# Substitutions in a nanobody against a Paracoccus SH3 domain protein

The target is an SH3 domain-containing protein from Paracoccus, possibly just one domain of it.

Target sequence: MRSPFAALLALTVATGCAVGSGAVAQGAGPDDLLKLRKGPGLEHDVIIGLPDGTRLTRQNCVPNNGRVWCRVFLTDRPSVSGYASAEYLAHR

Starting nanobody: DVQLVESGGGLVQPGGSLRLSCAASGDTSSINLMGWYRQAPGKQRELVATIDSGGNPYYADSVKGRFTISRDNAKNTVYLQMNSLRPEDTAVYYCNALVRRGGGRWKDYWGQGTLVTVSS

Here is the predicted structure of the unmutated complex.
Amino acid sequence: MRSPFAALLALTVATGCAVGSGAVAQGAGPDDLLKLRKGPGLEHDVIIGLPDGTRLTRQNCVPNNGRVWCRVFLTDRPSVSGYASAEYLAHR
Amino acid sequence: DVQLVESGGGLVQPGGSLRLSCAASGDTSSINLMGWYRQAPGKQRELVATIDSGGNPYYADSVKGRFTISRDNAKNTVYLQMNSLRPEDTAVYYCNALVRRGGGRWKDYWGQGTLVTVSS
């Protein structure tokens, strides 16, 4: 019987909702950095500045004060996570 | 305002070492994060390493295990020890300081850059 394929499908589907979609930092410009913040809004402290081209995984997004903020993590280092303004996130 | 002065760049052979320094002056009590970014010819500026006020470092995967960032809070100076240098590390290295301005605003300050060339 086909027990191995069922375990593979179940794991990938369950974790896929938490992983999010591919994104890249874009539009901050050469002298600015995309700010990764502790929460969704300008009132939240910055964790780190990310240059254009940084690969991110985008999760849920929420509105706050006329802006959209998405939870993201660095694709190459998922332990680094926070919120970024959606206007600086491009699909990839 | 914050002023940043880098030093320590130069020409070095593959496998060699360099130590970069970035001295901050001005309103340094408001600095939240300091770090190093680099830009090679024809490439986008990329993160190399950062260090927060608590001394917690972050490294790009391309330099992890070869570079070490450290901070001397008394001197407001950040160091980048670069070991086992490779030709692909050739770039202008920029120091960055991230300053909280209040009211939810943050500002990046940049040094002028110091050139690192790794070539035989």

Numbering is sequential along each chain, without an antibody scheme. The site centres on the target's hydrophobic L33, V46, I48 and P51, bordered by charged D32, K35, E43, D45 and R77. All structures and binding outcomes here are computed predictions, not measurements.

## G104E + D108F

Q: What happens when the binder's CDR3 takes G104E + D108F?

A: The design ranks higher than the start, and both substitutions are kept. Binder D108 forms a salt bridge with target K35 but sits near the negative D32. F108 removes that repulsion and lies against target L33, K35 and G49. Binder E104 rests on target L42 and E43, despite sharing the latter's charge, where glycine makes little contact. Either substitution could be responsible.

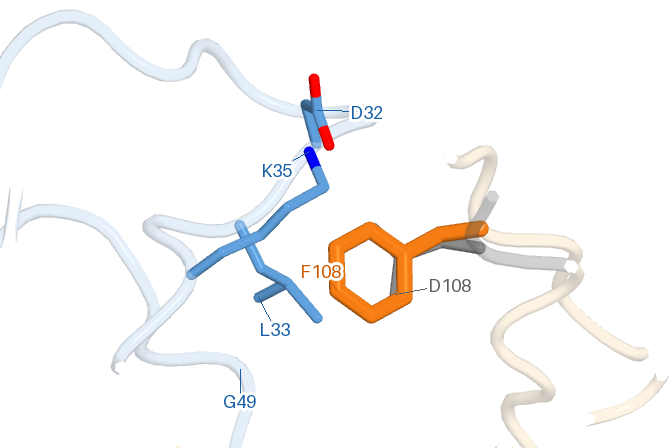
D108F, with the old side chain gray, the new one orange, and target D32, L33, K35 and G49 blue. The close-ups each come from a single predicted structure, whose polar contacts are dashed; the description keeps to bonds found in a majority of the models.

## Y59L + N96Y

Q: How does Y59L in CDR2 fare alongside N96Y in CDR3?

A: It ranks far lower, and neither is kept. Binder Y59 only grazes target R77, as N96 does target L33. The variant cannot be placed reliably, so its contacts are unknown. Tyrosine may be too bulky at 96, but that is not tested alone.

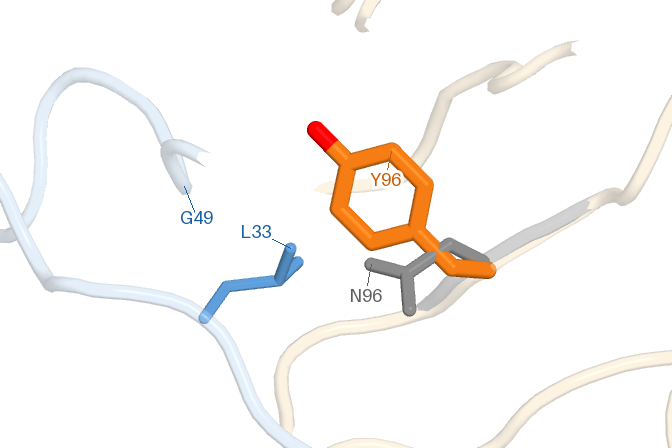
N96Y beside target L33 and G49.

## R105N

Q: What does R105N do in CDR3?

A: This design ranks far higher and becomes the best design so far. Neither side chain touches the target steadily, but binder R45 gains a hydrogen bond to the backbone of target P30, and binder W106 reaches target R37. The benefit seems indirect, perhaps through loop shape or reduced positive charge.

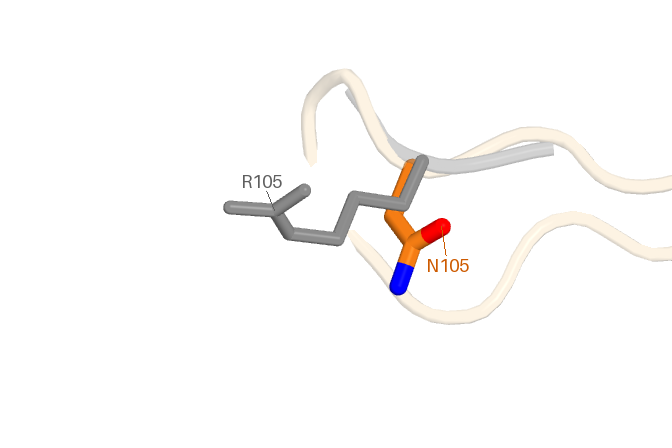
R105N, with no target residue near enough to draw.

## Y59D

Q: How does the CDR2 substitution Y59D compare?

A: The ranking hardly moves, and Y59 stays. Both residues hydrogen-bond to target R77 through their backbone, which may explain why this side-chain swap matters little. Binder R45 loses its bond to target P30 without evident cost.

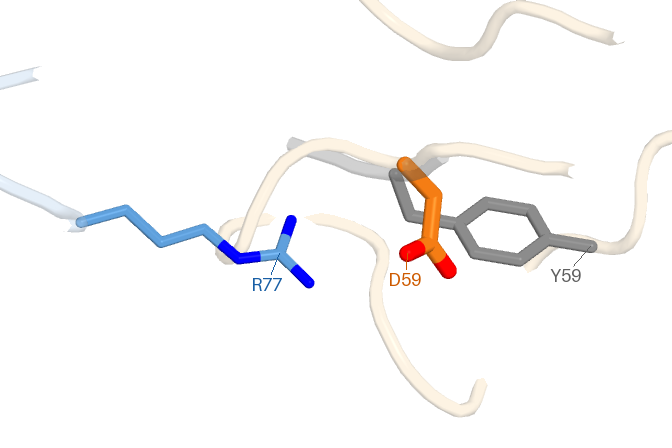
Y59D next to target R77.

## R100K + F108D

Q: What follows from R100K + F108D in CDR3?

A: The pair ranks lower and is dropped. Binder R100 forms a salt bridge with target D45 and hydrogen-bonds to the backbone of E43, whereas lysine, lacking arginine's broad hydrogen-bonding tip, only brushes D45. Binder D108 recovers its salt bridge with target K35 but again sits near D32, and binder W106 leaves target K35 and R37. Both substitutions could contribute.

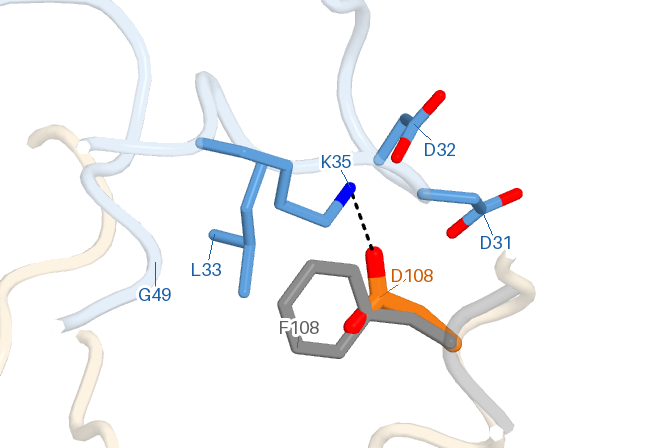
F108D among target D31, D32, L33, K35 and G49.

## R100I

Q: Where does R100I alone place the design?

A: Far lower, so R100 remains. Isoleucine can provide neither the salt bridge to target D45 nor a side-chain hydrogen bond to E43. That loss is the likely cause, although no dependable structure emerges to show it.

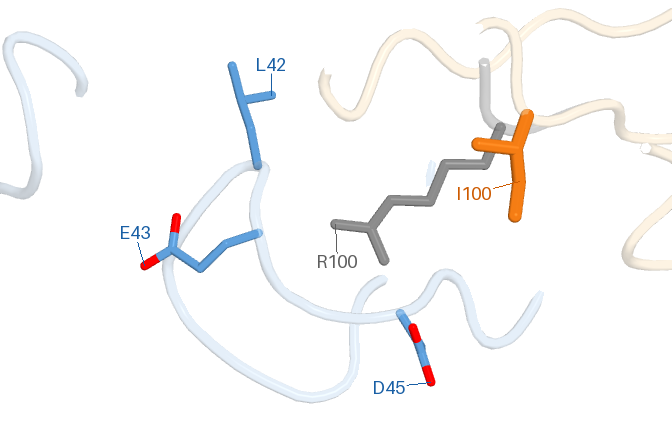
R100I near target L42, E43 and D45.

## T50I + G103D

Q: What comes of pairing T50I in CDR2 with G103D in CDR3?

A: The result ranks lower, and both are set aside. Binder I50 meets target I48 more closely than threonine does, while binder W106 loses target R37. Binder D103 brings a negative charge near target E43 and removes a flexible glycine. That may outweigh the added packing, though the effects cannot be separated.

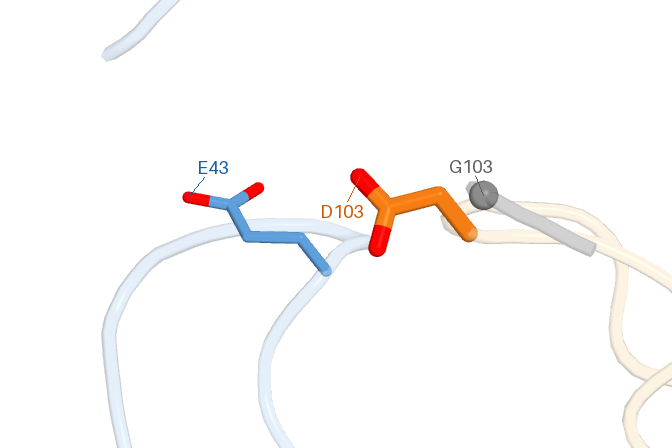
G103D beside target E43.

## L33E

Q: How does the binder respond to L33E in CDR1?

A: It ranks lower, and leucine is retained. Binder L33 lies against target I48, while glutamate only skims I47 and I48. A charge probably suits this hydrophobic strand poorly. Binder R45 and R100 also lose their hydrogen bonds to the target backbone.

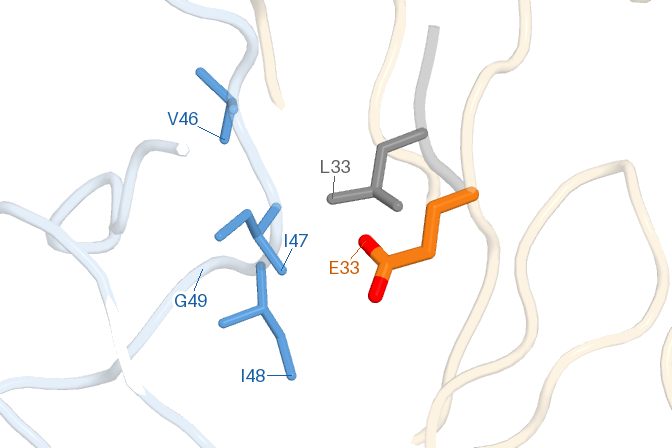
Binder L33E facing target V46, I47, I48 and G49.

## Y58I

Q: What is the effect of Y58I in CDR2?

A: The design ranks higher, and I58 is carried forward. Tyrosine touches target I48, R77 and V80, whereas isoleucine here keeps only I48. Meanwhile binder T50, K64 and F108 gain contact with target I48, R77 and G49, respectively. The smaller hydrophobic side chain may let the surfaces settle closer.

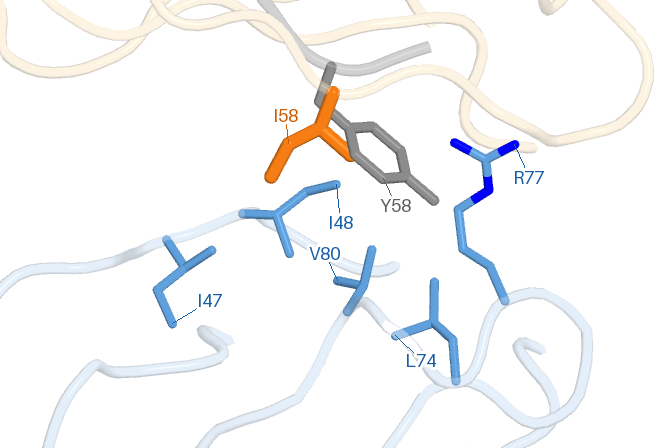
Y58I with target I47, I48, L74, R77 and V80.

## E104H

Q: What does E104H bring to CDR3?

A: It ranks about level with the best design so far, which keeps E104. Histidine rests on target L42 and E43 just as glutamate does. Removing the like-charge pairing with E43 brings no clear gain, suggesting that the repulsion is mild.

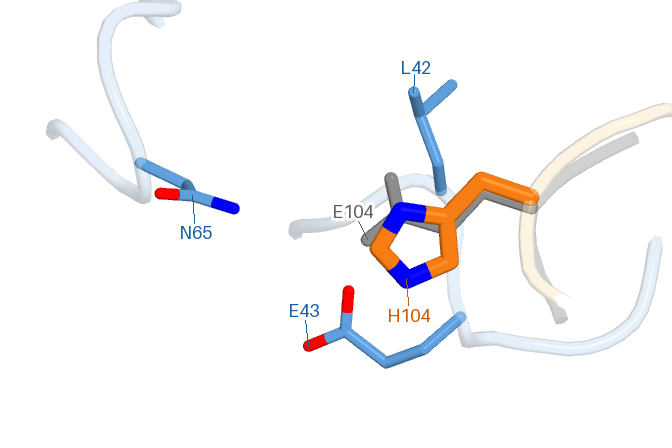
E104H near target L42, E43 and N65.

## W106F

Q: How does the CDR3 aromatic swap W106F turn out?

A: There is little change in rank, and W106 stays. Phenylalanine holds on to target K35 and V46 but gives up tryptophan's contact with D45 and its hydrogen bond to the L42 backbone. Binder R100 also loses its bond to target E43. A smaller ring apparently covers enough of this patch.

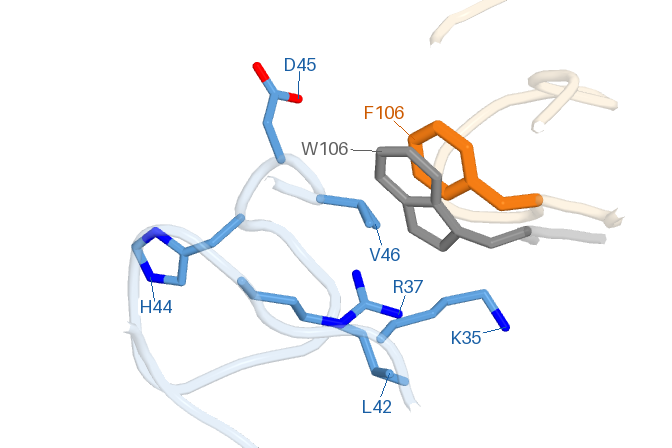
W106F among target K35, R37, L42, D45 and V46.

## E104R

Q: What happens when E104R reverses a CDR3 charge?

A: The design ranks about the same and is not adopted. Arginine touches the same target L42 and E43 without forming a salt bridge. Since glutamate, histidine and arginine fare alike, charge seems unimportant here.

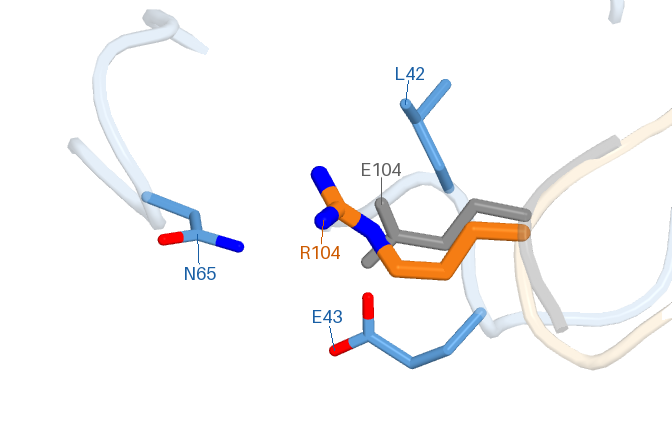
E104R beside target L42, E43 and N65.

## G103P + F108N

Q: How does CDR3 fare with G103P + F108N?

A: The pair ranks higher, and both join the best design so far. Binder N108 trades phenylalanine's packing against target L33, K35 and G49 for a hydrogen bond to D32. Binder P103, like glycine, only grazes target L42 and E43, but may stiffen the loop. Binder D61 gains contact with target D76, while binder W106 loses its hold on target K35 and L42. Neither substitution is isolated, though a neutral amide plausibly suits a spot where aspartate meets repulsion.

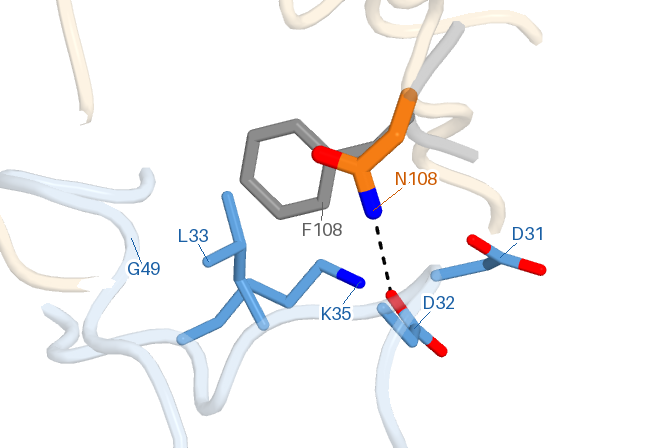
F108N with target D31, D32, L33, K35 and G49.

## L33W + T50I

Q: What results from L33W in CDR1 together with T50I in CDR2?

A: This design ranks far lower and is discarded. Binder L33 and T50 sit against target V46 and I48, respectively, and the variant yields no trustworthy binding arrangement. Enlarging both side chains may crowd that strand.

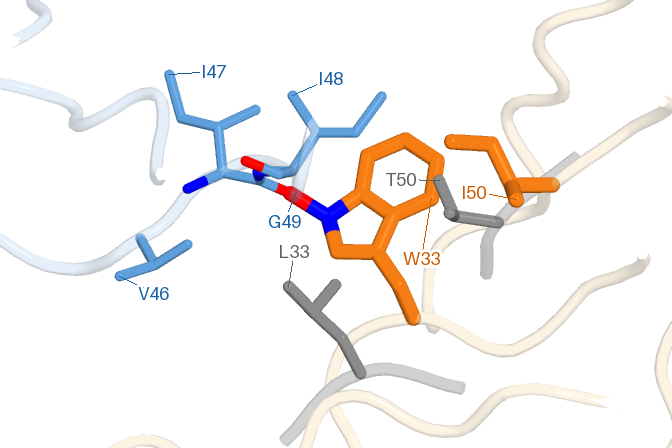
Binder L33W + T50I opposite target V46, I47, I48 and G49.

## N96F + R100V

Q: Where does N96F + R100V in CDR3 rank?

A: Far lower, and neither is retained. Binder F96 makes fuller contact with target L33 than asparagine does, but V100 has no lasting contact, forfeiting arginine's bonds to target D45 and E43. The other substitutions at 100 suggest this loss is the main cost, although F96 may share the blame.

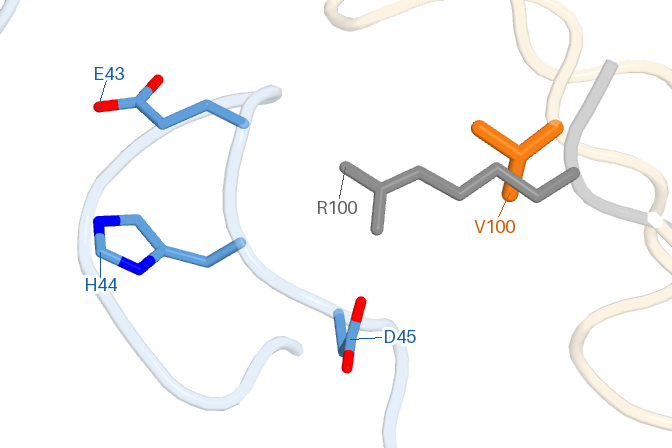
R100V near target E43, H44 and D45.

## L33V + N96G

Q: What do L33V in CDR1 and N96G in CDR3 do together?

A: The ranking is essentially unchanged, so binder L33 and N96 stay. Valine loosens leucine's contact with target V46, and glycine loses asparagine's faint touch on target L33. Binder N108 shifts its hydrogen bond from target D32 to the D31 backbone. Smaller residues appear tolerated at this pair of positions.

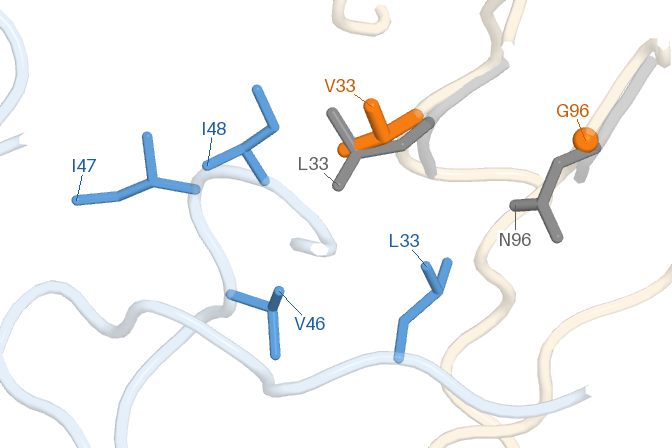
Binder L33V + N96G with target L33, V46, I47 and I48.

## The final design and its interface

The best design overall carries Y58I + G103P + G104E + R105N + D108N. It ranks far higher than the start, and its interface is predicted with confidence.

Final sequence: DVQLVESGGGLVQPGGSLRLSCAASGDTSSINLMGWYRQAPGKQRELVATIDSGGNPIYADSVKGRFTISRDNAKNTVYLQMNSLRPEDTAVYYCNALVRRGPENWKNYWGQGTLVTVSS

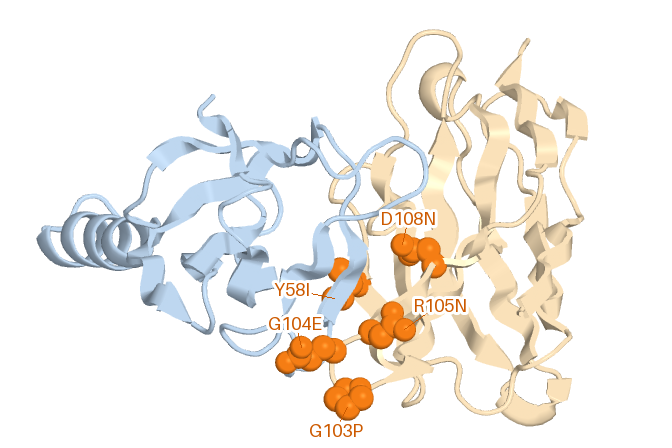
The final complex, with the target pale blue, the binder pale orange, and side chains that differ from the start as orange spheres.

The predictions favor a binder that covers the target's hydrophobic centre. Framework Y37 and W110 lie against target L33 and hydrogen-bond to the target backbone. Binder L47, T50 and I58 surround target I48, while binder L33, L98 and W106 cover target V46. A modest hydrophobic side chain suits binder position 33, isoleucine outranks tyrosine at 58, and either tryptophan or phenylalanine serves at 106.

At the charged rim, the predictions favor binder R100 facing target D45 and E43, and an uncharged residue at 108 beside target D32, with N108 ranking best in company with P103. Asparagine is preferred to arginine at binder position 105, while 104 accepts either charge. They disfavor replacing binder R100, putting glutamate at 33, and the tested combinations that add bulk at 33, 50 or 96 or place aspartate at 103 or 108.